A phenylalanine at the very end of the chain is the most distinctive residue of a mostly helical site on the target, a DUF2624 domain-containing protein from Bacillaceae. The binder is an 89-residue minibinder. All structures and binding outcomes described here come from computation, not measurement.

Target sequence: MKQIIRQIVREKLANLTPTDLIHYGKQYGFTLTNNEANQLVRYIKNSSFDPFNEQDRLKLLKKIAQLKDEQTAQKANRLFQDLIKKYGVDHLF

Starting binder sequence: MSIFERAVESLKRALEELKEEAREVIRKGKGYKEARVLANVLLEAVERVADKARELAGEEEARRILRELREIKRRLEEVLRKLNEAENN

In silico complex, binder last:
């Protein structure tokens, strides 16, 4: 179960495009420019971002604060915490 | 080691890393908003662990864990004060 969830997440991140990020961002109340989305996707792929690693998540939040603002980064963290709790997978993280 | 003790140890490690980063931010004069994000993320994590400890831990364990979390919170708030003071100078 745990390994299957991890694999699905890794595949989704490997296939993430800036267009996907803008679309999902709007769905969750985030507004990203094309430039911001390109930079975030490039960062995620170049850093080999592991969403199950707390340090990687913190570094991504720093990147979001750099590109946008502190409030957007805090909102992204709260969304992550809400999603993992809602789906009962917070023990994976 | 209990799940709460592991969470407290993780928060202590993250706090020490943040303290080192905050010193660097102040020395360089840049990166303040990034450091504040990390401090606030950790403060929210402290509250989440505290809430779970109150709900799920036994009375004696909860008291011990909450005492440690209060100290971590105090130190995080001090980091934020130092960052804000340095940024305004």
């Amino acid at each position: 179960m745990k390994q299957i969830i991890r694999q699905i997440v890794r595949e989704k991140l490997a296939n993430l495009t800036p267009t996907d990020l803008i679309h999902y961002g709007k769905q969750y109340g985030f507004t990203l420019t094309n430039n911001e989305a390109n930079q975030l996707v490039r960062y995620i792929k170049n850093s080999s971002f592991d969403p199950f690693n707390e340090q990687d998540r913190l570094k991504l939040l720093k990147k979001i604060a750099q590109l946008k603002d502190e409030q957007t980064a805090q909102k992204a963290n709260r969304l992550f915490q809400d999603l993992i709790k809602k789906y009962g997978v917070d023990h994976l993280f | 080691m209990s799940i709460f003790e592991r969470a407290v140890e993780s928060l202590k490690r993250a706090l020490e890393e943040l303290k080192e980063e905050a010193r660097e931010v102040i020395r360089k004069g840049k990166g303040y908003k990034e450091a504040r994000v990390l401090a606030n993320v950790l403060l929210e994590a402290v509250e989440r662990v505290a809430d779970k400890a109150r709900e799920l831990a036994g009375e004696e364990e909860a008291r011990r864990i909450l005492r440690e979390l209060r100290e971590i919170k105090r130190r995080l708030e001090e980091v934020l004060r130092k960052l804000n003071e340095a940024e305004n100078n």

Each variant carries substitutions in the binder and is compared with the baseline, the best design so far. The first baseline is the starting design, which cannot be placed reliably on the target.

## Variant 1

Lys33→Arg, in helix 2, is predicted to be damaging. The positive charge is kept on a broader group, but neither design docks convincingly, so contacts cannot explain the decline.

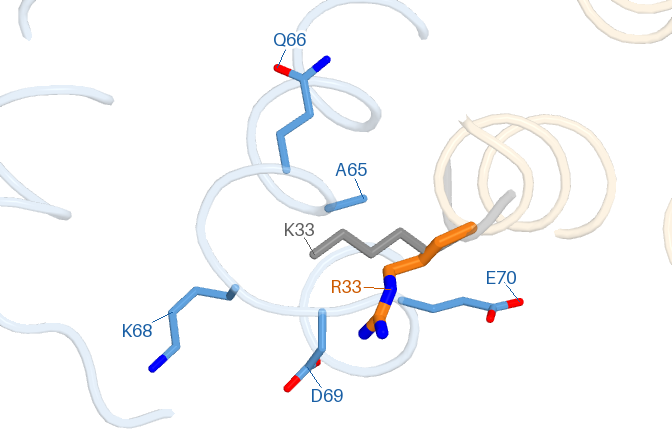
Lys33→Arg near target Ala65, Lys68 and Glu70, with the old side chain gray, the new one orange and target residues blue. Throughout, dashed lines are the polar contacts of just the one model drawn; the discussion ignores those that don't recur across predictions.

## Variant 2

Glu34→Pro, also in helix 2, is inferior by the score. The placement remains uncertain, although proline lacks a backbone amide hydrogen and may disturb the helix.

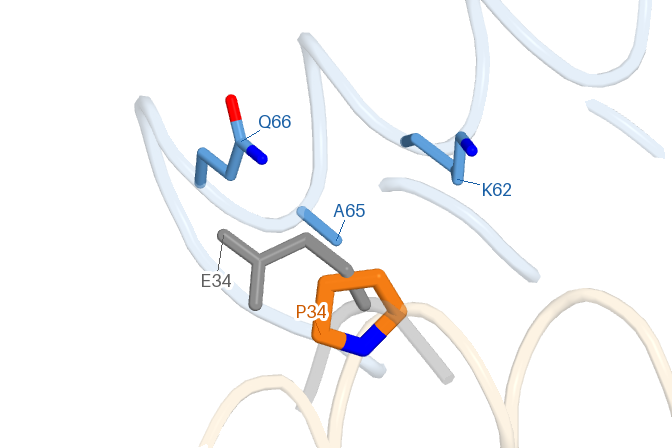
Glu34→Pro with target Lys62, Ala65 and Gln66.

## Variant 3

Ala14→Ser in helix 1, combined with Lys33→Arg, is predicted to be tolerated but is not kept. Serine may offset the cost of arginine alone, though no dependable interface shows how.

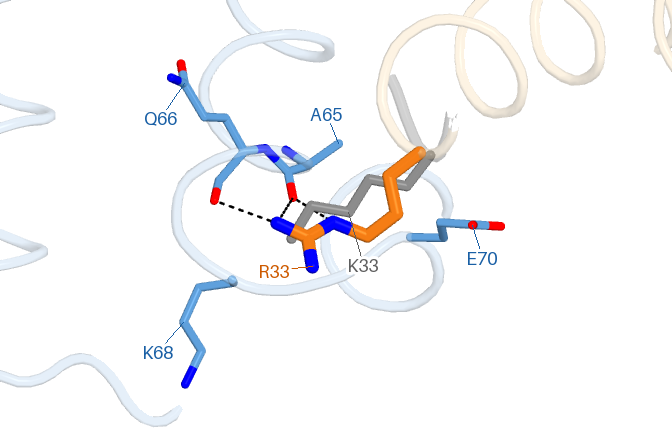
Lys33→Arg with target Ala65, Gln66, Lys68 and Glu70.

## Variant 4

Together, Lys33→Ala and Glu34→Asp are predicted to be damaging. One removes a positive charge and the other shortens an acidic side chain. Their effects cannot be separated, and the binding mode stays unresolved.

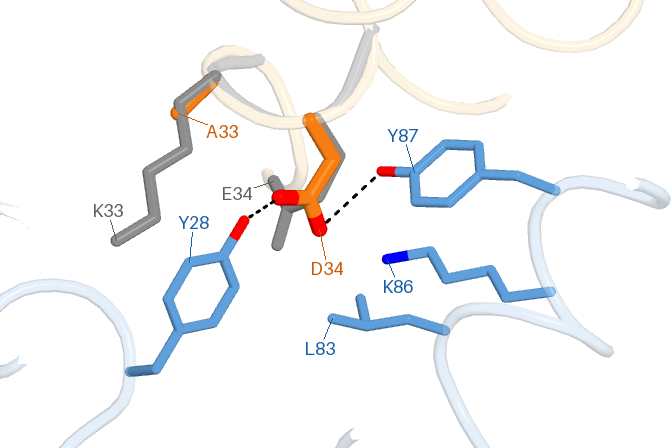
Lys33→Ala and Glu34→Asp with target Tyr28, Leu83, Lys86 and Tyr87, the old binder superposed on the new pose.

## Variant 5

Pairing Glu34→Ala with Arg48→Lys, both in helix 2, gives a design inferior by the score. Again there are no trustworthy contacts to interpret, and the starting design remains the baseline.

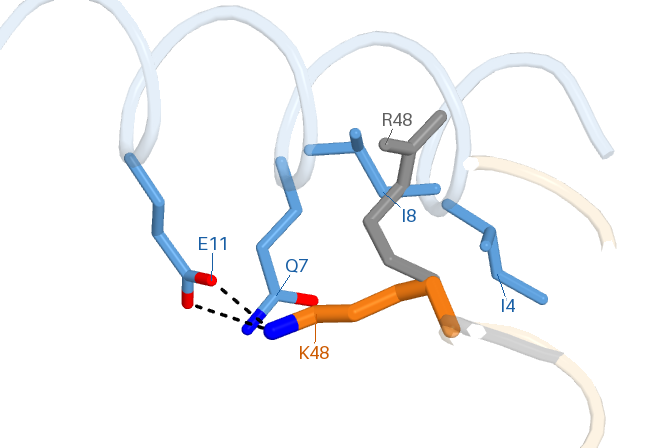
Arg48→Lys with target Ile4, Gln7, Ile8 and Glu11, the old binder superposed on the new pose.

## Variant 6

Leu42→Phe, in helix 2, is predicted to be highly advantageous. The binder now adopts a well-defined position, with Phe42 resting against target Leu58. The larger aromatic side chain plausibly reaches a hydrophobic surface that leucine covers poorly. This variant becomes the baseline.

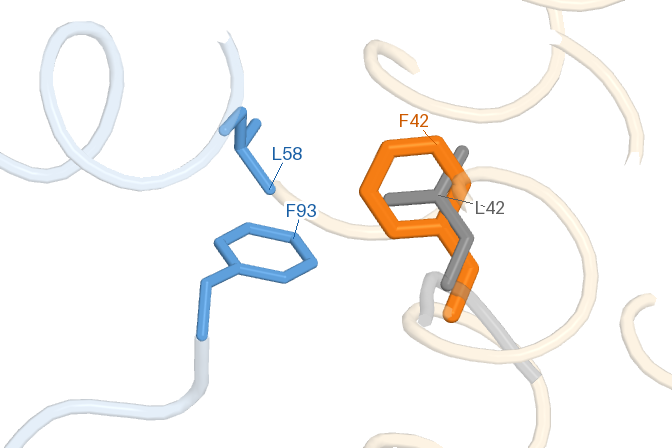
Leu42→Phe with target Leu58 and Phe93.

## Variant 7

Glu34→Lys with Phe42→Tyr is far inferior by the score. In the baseline, Glu34 lies against target Lys62 and Phe42 against target Leu58, whereas the variant has no reliable placement. A positive charge beside that lysine, a hydroxyl in a nonpolar contact, or both could be responsible.

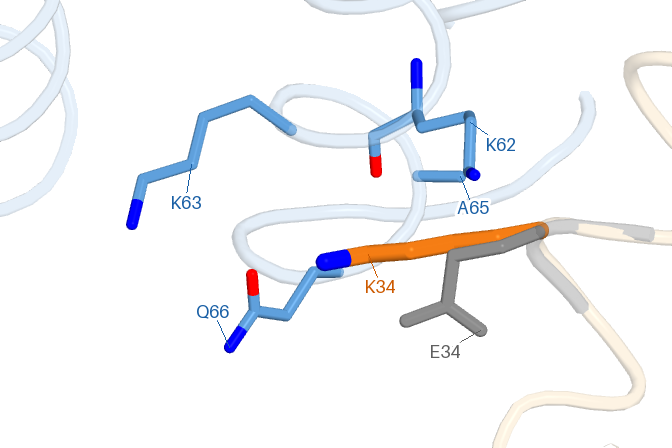
Glu34→Lys with target Lys62, Lys63, Ala65 and Gln66, the variant superposed on the baseline pose.

## Variant 8

Lys33→Arg and Ala45→Lys, both in helix 2, are jointly predicted to be advantageous. Arg33 keeps the lysine's hydrogen bond to the backbone of target Ala65 and its contact with target Glu70. It adds packing against Ala65 and a hydrogen bond to the backbone of target Lys68.

Position 45 trades contact with target Phe93 for a salt bridge to target Glu54. Elsewhere, binder Phe4 and Ala7 now meet Phe93, and binder Glu34 reaches target Gln66. This comparison alone cannot apportion the benefit, and both substitutions enter the baseline.

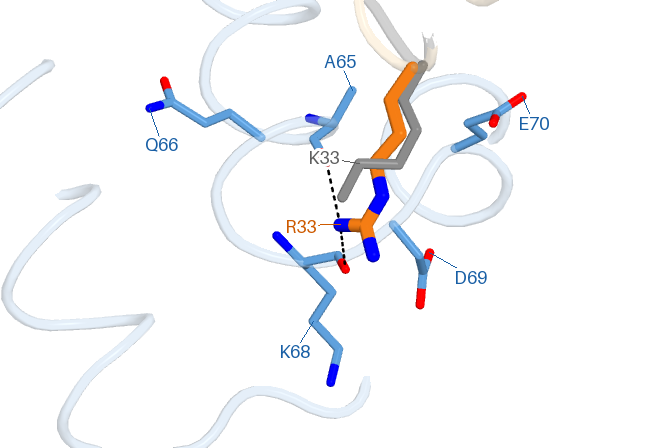
Lys33→Arg with target Ala65, Gln66, Lys68, Asp69 and Glu70.

## Variant 9

The combination of Glu21→Ala, in helix 1, and Glu34→Val is predicted to be severely damaging. Baseline Glu21 forms a salt bridge with target Lys62, while Glu34 touches target Lys62 and Gln66. Without these two acids the docking becomes uncertain, perhaps because the lysine loses its complementary charges.

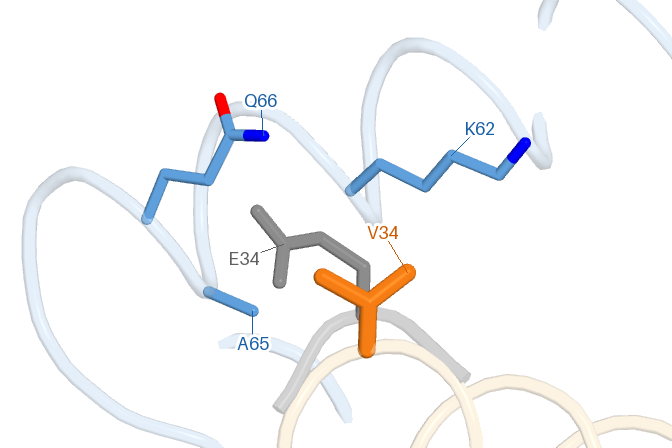
Glu34→Val with target Lys62, Ala65 and Gln66.

## Variant 10

The reversion Arg33→Lys is about level by the score. Lysine still hydrogen-bonds to the backbone of target Ala65 and touches target Glu70, so arginine's extra contacts appear dispensable. By inference, Ala45→Lys supplies most of the gain in variant 8. The baseline keeps Arg33.

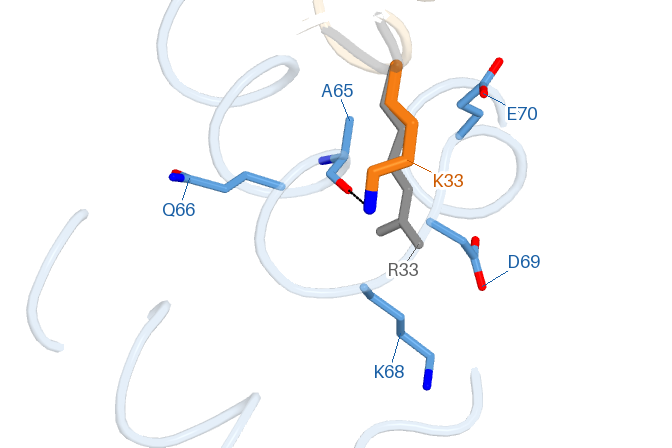
Arg33→Lys with target Ala65, Lys68 and Glu70.

## Variant 11

Phe42→Glu is predicted to be damaging. The ring's contact with target Leu58 gives way to a carboxylate close to target Glu54. Lost hydrophobic packing and repulsion between like charges may both contribute.

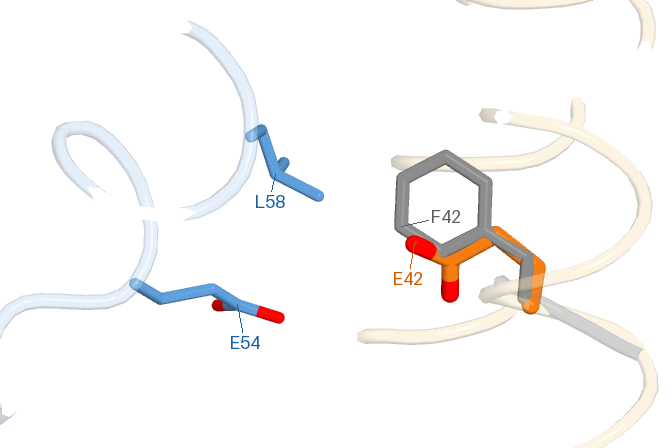
Phe42→Glu with target Glu54 and Leu58.

## Variant 12

With Arg48→Glu, the design is far inferior by the score. Arg48 lies along target Gln81 and hydrogen-bonds both to it and to the backbone of target Phe93. Glutamate is shorter and cannot donate these bonds, which may explain why the variant no longer docks reliably.

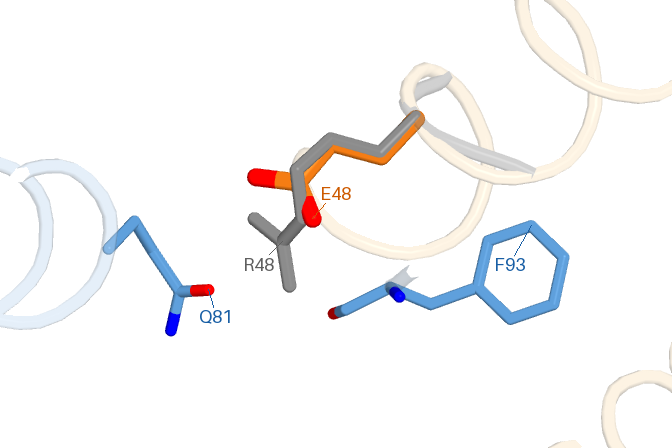
Arg48→Glu with target Gln81 and Phe93, the variant superposed on the baseline pose.

## Variant 13

Asn40→Asp and Lys52→Glu, both in helix 2, are together predicted to be strongly damaging. Asn40 only grazes target Gln74, whereas Asp40 brings a negative charge near target Glu70. Position 52 stays against target Phe93, but binder Arg48 loses its hydrogen bond to that residue's backbone, and a new bond from binder Glu44 to target Asn77 does not compensate. Repulsion from Glu70, or from the target's terminal carboxylate, is plausible, but neither substitution is tested alone.

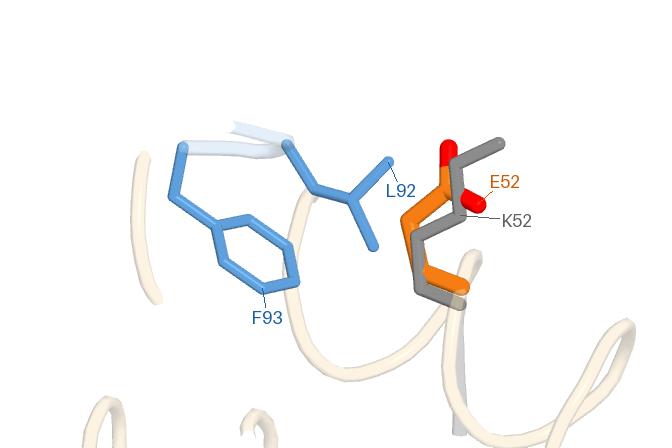
Lys52→Glu with target Leu92 and Phe93.

## Variant 14

The reversion Phe42→Leu is greatly inferior by the score. Leucine makes no persistent contact with the target, and binder Val41 meets target Leu58 instead. As in variant 6, the reach of the ring seems to matter more than hydrophobicity alone.

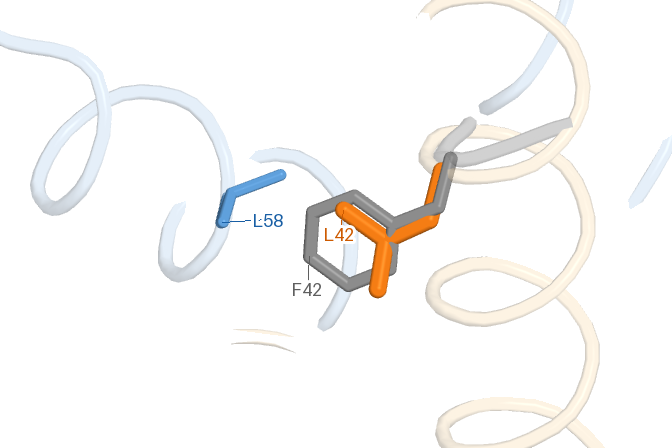
Phe42→Leu with target Leu58.

## Variant 15

Glu21→Trp is predicted to be highly damaging. A bulky, uncharged ring replaces the salt-bridge partner of target Lys62, and the binder's position becomes ill-defined. The charge pair is probably important, though tryptophan's size could also contribute.

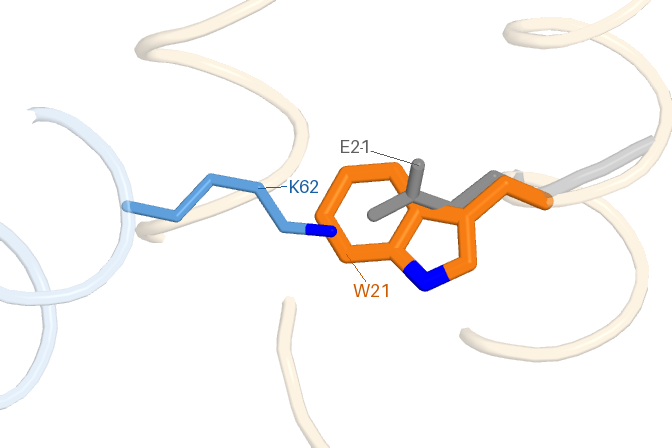
Glu21→Trp with target Lys62, the variant superposed on the baseline pose.

## Variant 16

Glu21→His, combined with Val49→Pro in helix 2, is far inferior by the score. The replaced residues contact target Lys62 and Phe93, respectively, and no credible complex is modelled without them. Histidine cannot supply the negative charge and proline may distort the helix, so either could account for the result.

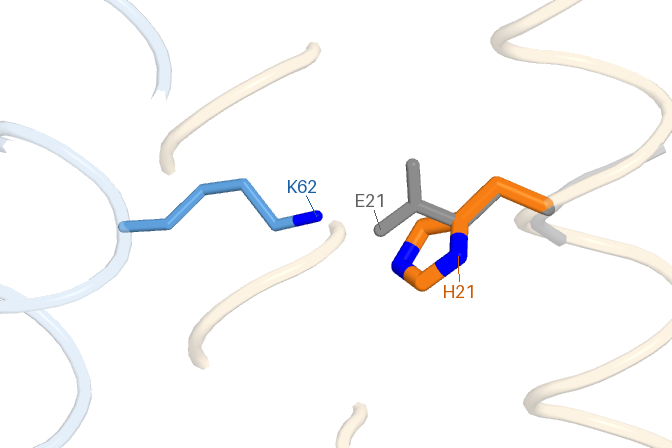
Glu21→His with target Lys62, the variant superposed on the baseline pose.

## Final design and target preferences

The best design is variant 8, which carries Lys33→Arg, Leu42→Phe and Ala45→Lys. It is far superior to the start by the score, and its interface is predicted with confidence.

Final binder sequence: MSIFERAVESLKRALEELKEEAREVIRKGKGYREARVLANVFLEKVERVADKARELAGEEEARRILRELREIKRRLEEVLRKLNEAENN

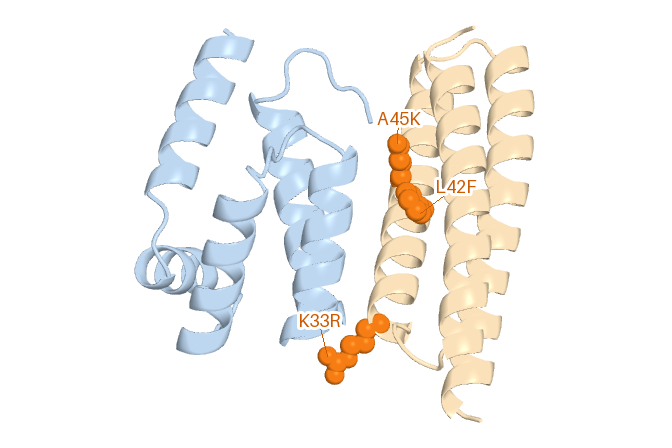
The final complex, with the target pale blue, the binder pale orange and the side chains that differ from the start as orange spheres.

The predictions favor a binder whose helix 2 presents a hydrophobic face bordered by complementary charges. The clearest preferences are phenylalanine at 42 against target Leu58, glutamate at 21 paired with target Lys62, and arginine at 48 bonded to target Gln81 and the Phe93 backbone. Lysine at 45, opposite target Glu54, also appears favorable, while position 33 accepts lysine or arginine in this interface.

Other modelled contacts are less directly tested. Binder Ile3, Phe4, Ala7, Val49 and Lys52 surround target Phe93, and binder Val37 and Leu38 cover target Leu58, Leu61 and Ala65. Binder Arg36 and Glu44 form salt bridges with target Glu70 and Arg78, respectively.

The predictions disfavor leucine or glutamate at binder position 42, tryptophan at 21 and glutamate at 48. More tentatively, they argue against proline in helix 2, replacement of binder Glu34, and added acids near target Glu70 or Phe93.